# Editing a nanobody against a Nocardia TetR-like protein

The target was a TetR-like C-terminal domain-containing protein from Nocardia.

Target sequence: MLEAYARTVADRMPVPDTGSAAQDLTEFMAALYAVVHHPLRMESLRGMMAAAQLDPDFRVAFTAWTGTRRAVVADLLRRGIATGELDPGLDVDYAADLIFGPFWYRMLVDHAPLDPAQAAGHLTRLLAGLRAR

Starting nanobody, numbered sequentially along the chain: EVQLQASGGGFVQPGGSLRLSCAASGATSLAVVMGWFRQAPGKEREFVSAISRYDSNTHYYADSVKGRFTISRDNSKNTVYLQMNSLRAEDTATYYCAWEVLSRGGDLYEYWGQGTQVTVSS

Predicted structure:
Amino acid sequence: MLEAYARTVADRMPVPDTGSAAQDLTEFMAALYAVVHHPLRMESLRGMMAAAQLDPDFRVAFTAWTGTRRAVVADLLRRGIATGELDPGLDVDYAADLIFGPFWYRMLVDHAPLDPAQAAGHLTRLLAGLRAR
Amino acid sequence: EVQLQASGGGFVQPGGSLRLSCAASGATSLAVVMGWFRQAPGKEREFVSAISRYDSNTHYYADSVKGRFTISRDNSKNTVYLQMNSLRAEDTATYYCAWEVLSRGGDLYEYWGQGTQVTVSS
């Protein structure tokens, strides 16, 4: 009997550490947008969201999974606060929502393409509003 | 953990049909996507088909099998099927099933079953 094996999907998105929160967040978001070009992965993300709405046990696991990705963004934002790149009064949770919002909106509603090239421009505009003067 | 057992392979003449099954045991309630892959001797493993656990209208096929193969599932039996019709010699391969399963700890795992051999020959 051959043994089954498993690996985590989360280890496919390494955390950037370029010395700039803006650059790190841009790289994170570009990598996130790029995984949707894999048809199996794209359908998996849609399926997880649908299951989470209908199945309470699945929703617990889904919340934990999305939480691991939010934690990466939150850490990058906090690093930017610590270096003075971002406003020390920044609401990290609100900023994370603004970073992930367009991804899920386009993924689920499918009203516009999810384009990795646009992720950098979105993040640039968002971060310009969050930067310390 | 999830354990997968693929079965239903065999010898068949060109133009014939086979139905593969992939039965899962363990923590299957958090499965997300289930799929089939194949590997011919000396070749790399290639994608064949996939189906969503929860979105019943979501399935995907490699171009080489589209129109001939049909993926389906029976969640009450924790089983995914691949109906293979109009089989050709180039479909000869070991067929593997794979499931993506979400953990309660927030990780997404890929589990793989043992292969089942499909041989299409005159």

Every structure and effect on binding below came from a prediction model, so each is presumably a sensible estimate, but none was measured.

## 1. Positions 30 and 102

The first mutant combined L to M at position 30, in the nanobody's CDR1 loop, with L to I at position 102, in CDR3. Predicted affinity increased, and it became the template for further edits.

M30 kept leucine's contact with the target's F58 and also reached D57. I102 still lay against the target's M48, F58 and A61, but gave up F62 and W65. Elsewhere, the binder's Y60 gained a hydrogen bond to the target's E43. Methionine's longer reach may have helped, though neither edit could be credited alone.

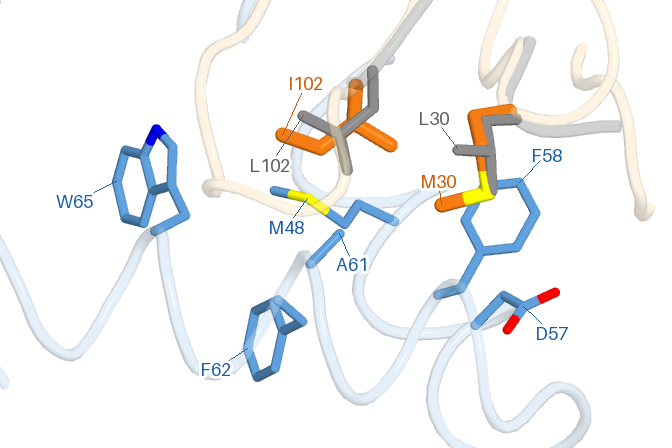
L to M at position 30 and L to I at position 102, with old side chains in gray, new ones in orange, and target residues including M48, D57 and F58 in blue. Each close-up shows one of several predicted models, with close polar atoms joined by dashes; only those that persist from model to model count as bonds in the text.

## 2. Positions 54 and 111

Y to Q at position 54, in CDR2, came with Y to K at position 111, in CDR3. The mutant ranked higher than the template, and both edits were kept.

Y54 had rested on the target's A51 and F58, whereas the slimmer glutamine met G47. Y111 had only grazed the target's T8, and lysine found no lasting partner. The nanobody also shifted, bringing its T58 onto the target's E43 and its I102 onto W65, so the gain may have reflected the overall fit.

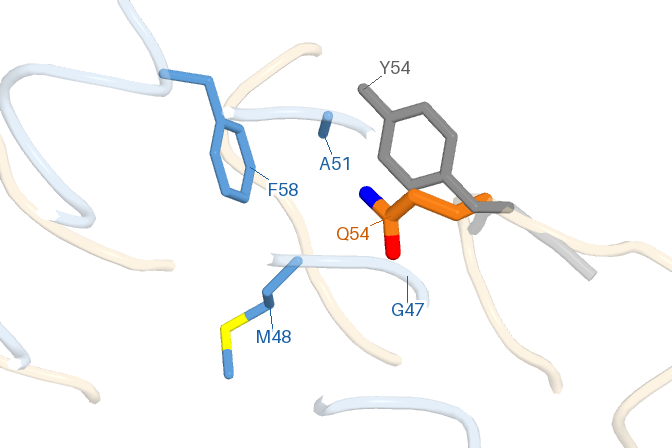
Y to Q at position 54 near the target's G47, A51 and F58, with the old binder superimposed on the new pose.

## 3. Positions 104 and 105

Two CDR3 neighbors changed together: R to L at position 104 and G to H at position 105. Predicted affinity decreased sharply, and the template stayed.

R104 had formed a salt bridge with the target's D57. Leucine touched the target's V60 and A61 but could not replace that charge pairing. H105, like the glycine before it, hardly reached the target. The lost bridge and reduced backbone freedom were both plausible costs.

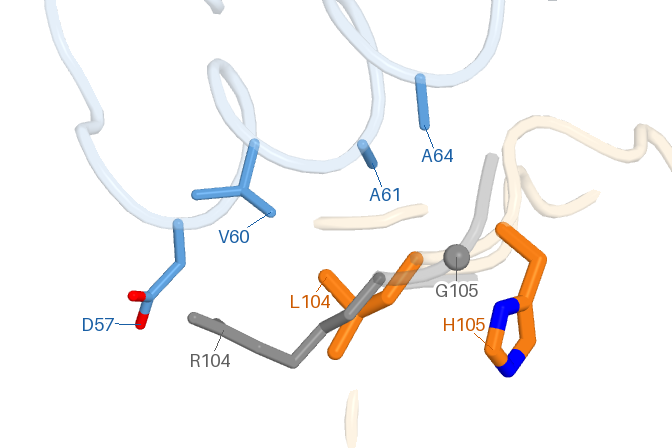
R to L at position 104 and G to H at position 105, beside the target's D57, V60, A61 and A64.

## 4. Position 108

With L to R at position 108, in CDR3, the nanobody was expected to be a much weaker binder, and the edit was dropped.

L108 had nestled against the target's W65. With arginine there, the model could not place the nanobody reliably. A long, charged side chain probably suited this hydrophobic spot poorly.

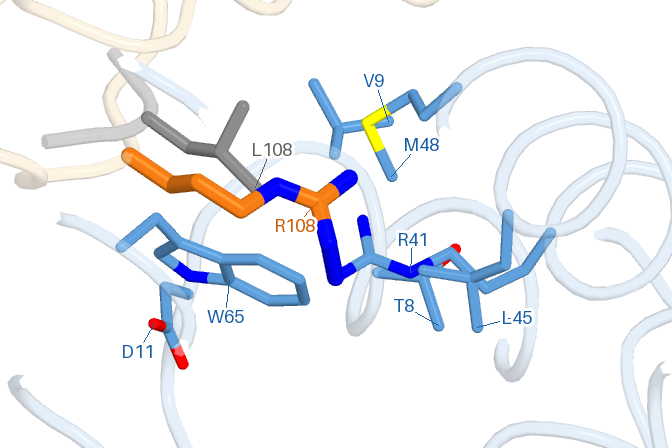
L to R at position 108, among target residues including R41, L45, M48 and W65.

## 5. Position 103

S to D at position 103, also in CDR3, ranked far lower and was discarded.

Both serine and aspartate merely brushed the target's A61, so the contacts did not explain the drop. An effect on the loop's shape was one possibility.

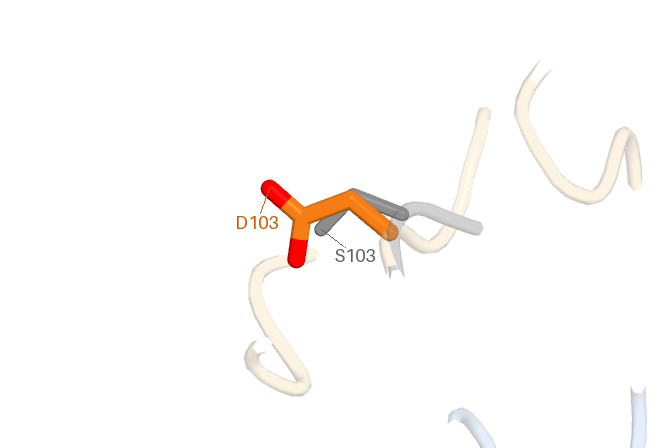
S to D at position 103, with no target residue near enough to be drawn.

## 6. Positions 29 and 103

This mutant paired S to I at position 29, in CDR1, with S to W at position 103. It ranked far below the template, and neither edit was kept.

Both serines had sat at the rim of the interface, S29 near the target's D55 and F58, and S103 near its A61. The mutant had no dependable pose to inspect. Added hydrophobic bulk may have disturbed either loop.

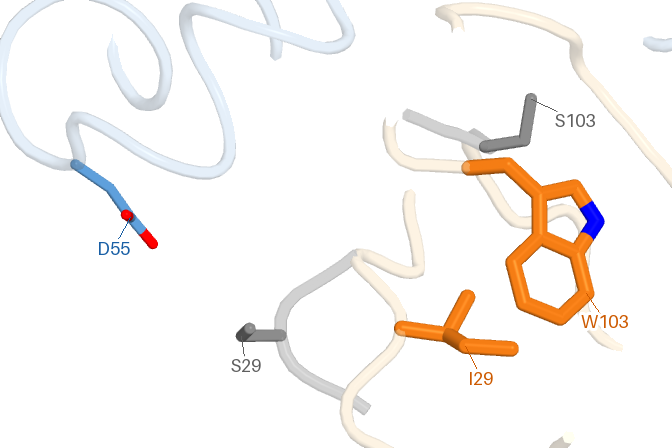
S to I at position 29 and S to W at position 103, superimposed on the template's pose, with the target's D55.

## 7. Position 58

A single CDR2 edit, T to K at position 58, increased predicted affinity and joined the template.

Both side chains lay against the target's E43. Lysine's positive charge plausibly suited that acidic neighbor, although no salt bridge appeared. CDR1 also made new contacts: V32 with the target's S44 and F58, and V33 with S44.

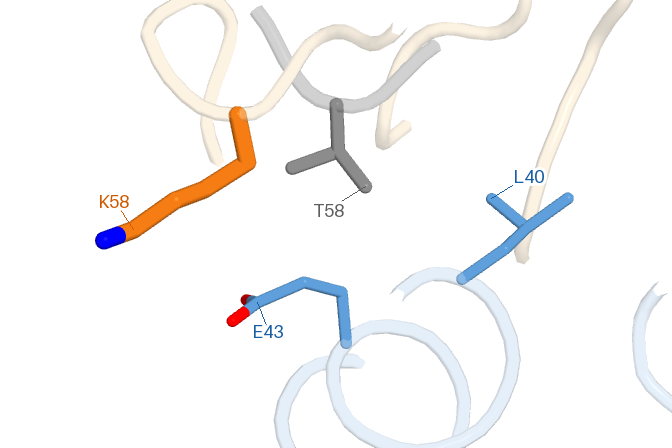
T to K at position 58, next to the target's L40 and E43.

## 8. Positions 98 and 100

A to P at position 98 and E to D at position 100 altered the start of CDR3. The result was expected to be a far weaker binder and was set aside.

A98 had scarcely touched the target, while proline pressed on its L40. D100 retained glutamate's salt bridge to the target's R41 and hydrogen bond to S44. However, the pose moved, separating the binder's M30 from the target's D57, and its V32 from S44 and F58. The shorter acid or the rigid proline may have forced that rearrangement.

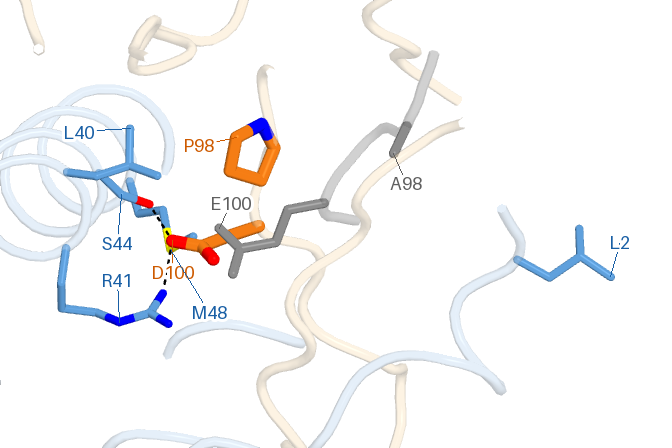
A to P at position 98 and E to D at position 100, with the target's L40, R41, S44 and M48.

## 9. Positions 29 and 102

Next came S to Y at position 29 with I to V at position 102. Predicted affinity decreased steeply, leaving the template unchanged.

I102 had covered the target's F58, A61 and W65, while S29 had been peripheral. The model found no convincing placement for the mutant. Valine may have underfilled the hydrophobic patch, or position 29 may have been intolerant of bulk, which would also fit mutant 6.

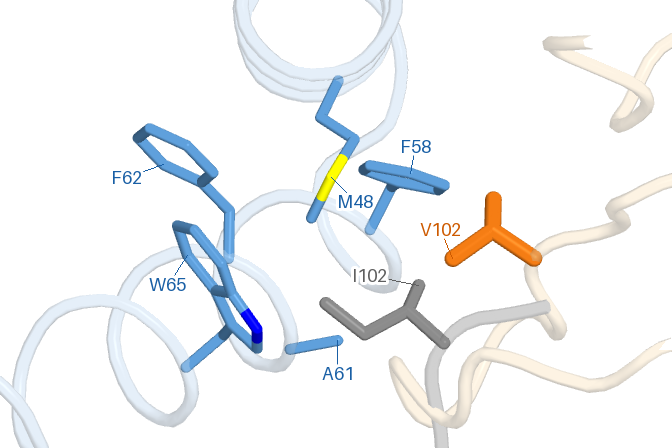
I to V at position 102, facing the target's M48, F58, A61, F62 and W65.

## 10. Positions 30 and 50

M to L at position 30 restored the original residue, alongside A to P at position 50, in CDR2. The pair ranked much lower and was not carried forward.

Leucine held on to the target's F58 but lost D57. Proline touched the target's L40 just as alanine had, yet the binder's V32 and V33 both came away from the target's S44. Either leucine's shorter reach or backbone strain from proline could have been responsible.

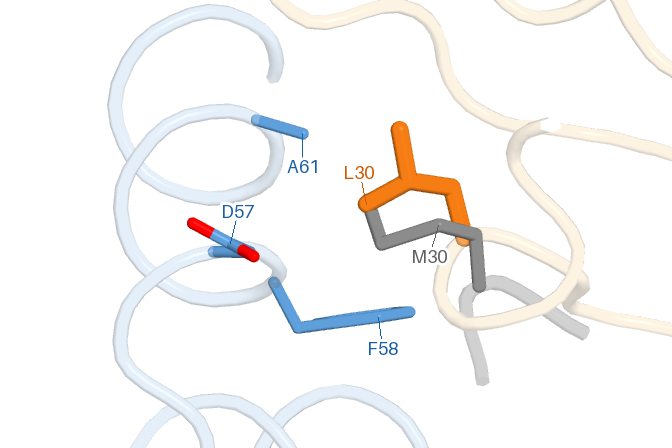
M to L at position 30, near the target's D57, F58 and A61.

## 11. Position 30

On its own, M to H at position 30 greatly decreased predicted affinity, so methionine stayed.

Like leucine, histidine contacted the target's F58 but not D57. The binder's L108 also lost touch with the target's W65. Together with mutants 1 and 10, this suggested that a long, flexible side chain spanning D57 and F58 fitted better than a branched one or a ring.

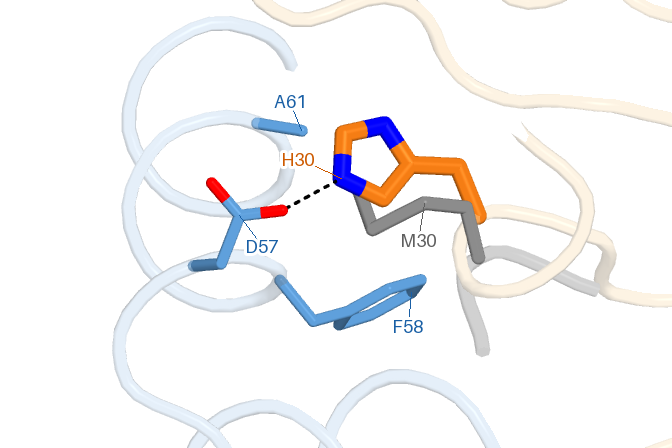
M to H at position 30, beside the target's D57, F58 and A61.

## 12. Positions 33 and 111

V to A at position 33, in CDR1, was combined with a reversion, K to Y at position 111. This mutant was expected to be a stronger binder and became the template.

V33 had touched the target's L40 and S44, whereas alanine touched E43 and S44. Y111 only skimmed the target's R7 and T8, where lysine had made no steady contact. As the pose shifted, the binder's F37 met the target's L40, its F47 met P39, and its S52 hydrogen-bonded to E43. Some contacts were lost, including that of the binder's K58 with E43. The smaller alanine may have let the framework settle against the target, but the edits were not tested separately.

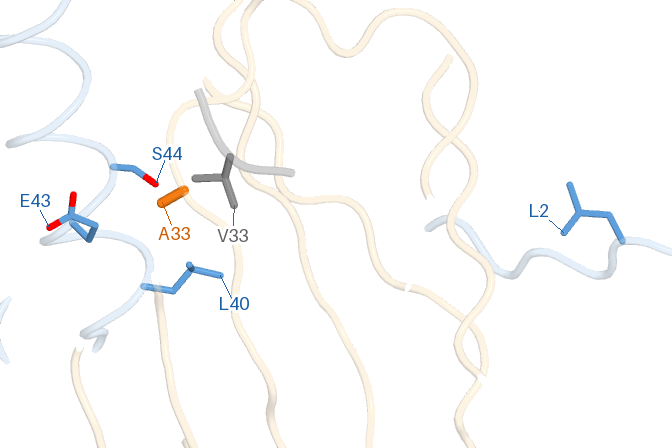
V to A at position 33, with the target's L40, E43 and S44.

## 13. Positions 35 and 106

Two glycines were replaced: G to D at position 35, in CDR1, and G to S at position 106, in CDR3. The mutant ranked far lower, and both glycines were retained.

G35 had lain just within reach of the target's L40, and G106 near its A61, A64 and W65. No trustworthy pose emerged after the edits. A charge beside leucine could have been costly, as could a side chain in a loop that relied on glycine's flexibility.

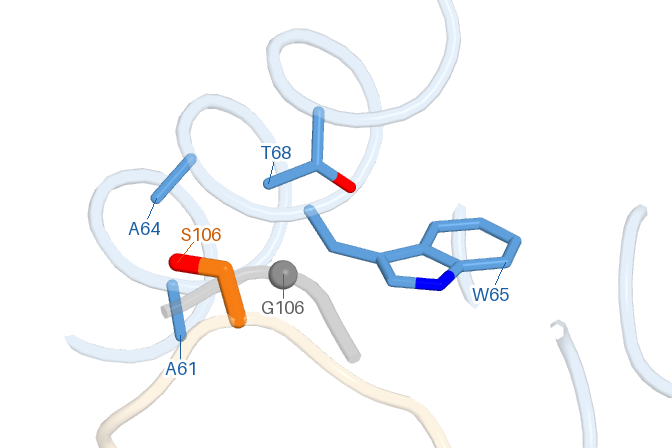
G to S at position 106, near the target's A61, A64, W65 and T68.

## 14. Position 106

G to L at position 106, made alone, brought a large decrease in predicted affinity and was rejected.

Leucine made fuller contact with the target's A61 and A64 than glycine had. But the binder's R104 lost its salt bridge to the target's D57, and its E110 traded a hydrogen bond to H38 for a salt bridge to R7. The added packing apparently did not make up for disturbing the rest of CDR3.

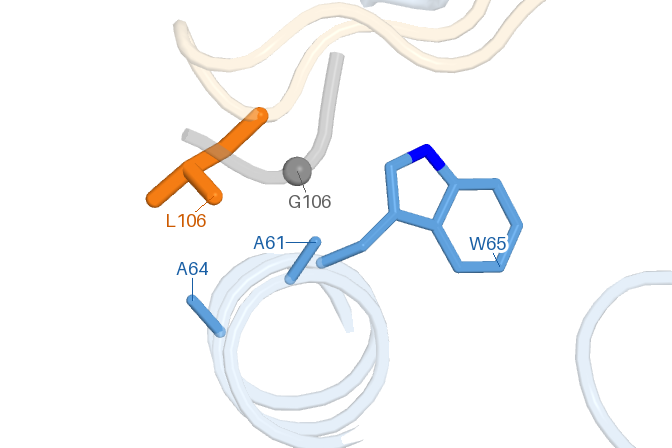
G to L at position 106, against the target's A61, A64 and W65.

## 15. Positions 103 and 106

S to Q at position 103 was tried together with G to L at position 106. A much weaker binder was predicted, and the template stood.

Q103 lost serine's faint contact with the target's A61, while L106 rested on A64. Both M30 and R104 of the binder let go of the target's D57. The salt bridge had thus vanished in both mutants carrying L106, suggesting that bulk there displaced the loop.

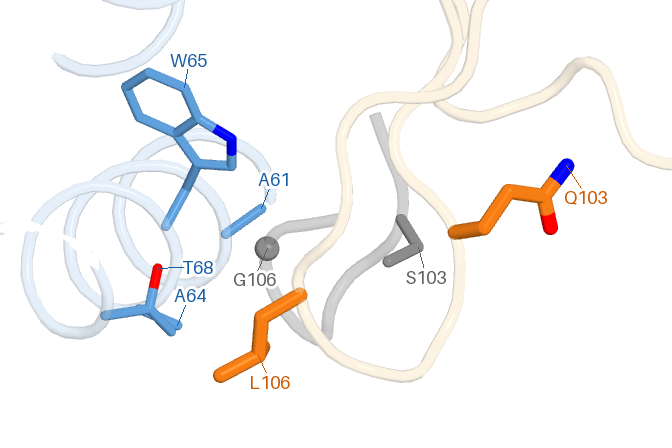
S to Q at position 103 and G to L at position 106, with the target's A61, A64, W65 and T68.

## The best design and what the target favored

Mutant 12 was the best design and ranked far higher than the starting nanobody, differing from it by M30, A33, Q54, K58 and I102.

Final sequence: EVQLQASGGGFVQPGGSLRLSCAASGATSMAVAMGWFRQAPGKEREFVSAISRQDSNKHYYADSVKGRFTISRDNSKNTVYLQMNSLRAEDTATYYCAWEVISRGGDLYEYWGQGTQVTVSS

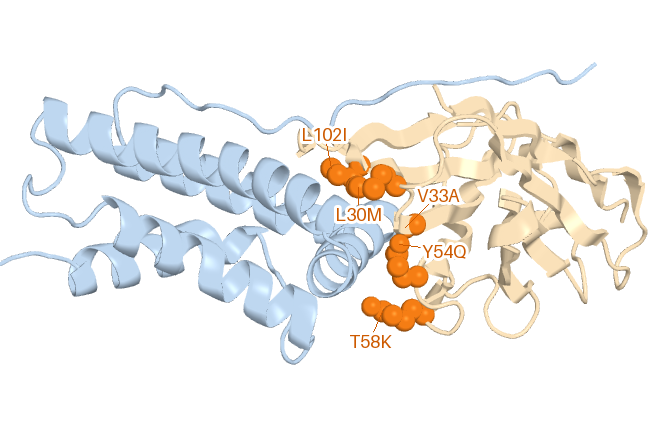
The whole final complex, with the target in pale blue, the binder in pale orange, and side chains that differ from the start as orange spheres.

The predictions favored hydrophobic cover for the target's M48, F58 and A61, supplied by the binder's V32, I102 and L108, with a flexible methionine at position 30 spanning D57 and F58. The framework aromatics F37 and F47 covered the target's L40 and P39.

Around that packing, the favored design matched charges and hydrogen bonds. The binder's E100 and E110 paired with the target's R41, and its R104 with D57. Its S52 and Y60 offered hydroxyl groups to the target's E43. Lysine beat threonine at position 58, though its contact with E43 did not persist. A33, Q54 and I102 each arrived with a second edit, so their individual value remained uncertain.

The predictions disfavored arginine at position 108, aspartate at 103, histidine at 30 and leucine at 106. Paired edits also argued, less directly, for keeping S29, G35 and G105 small and for avoiding proline at 50 and 98. Extra local packing was a poor trade whenever it came with a lost contact to the target's D57.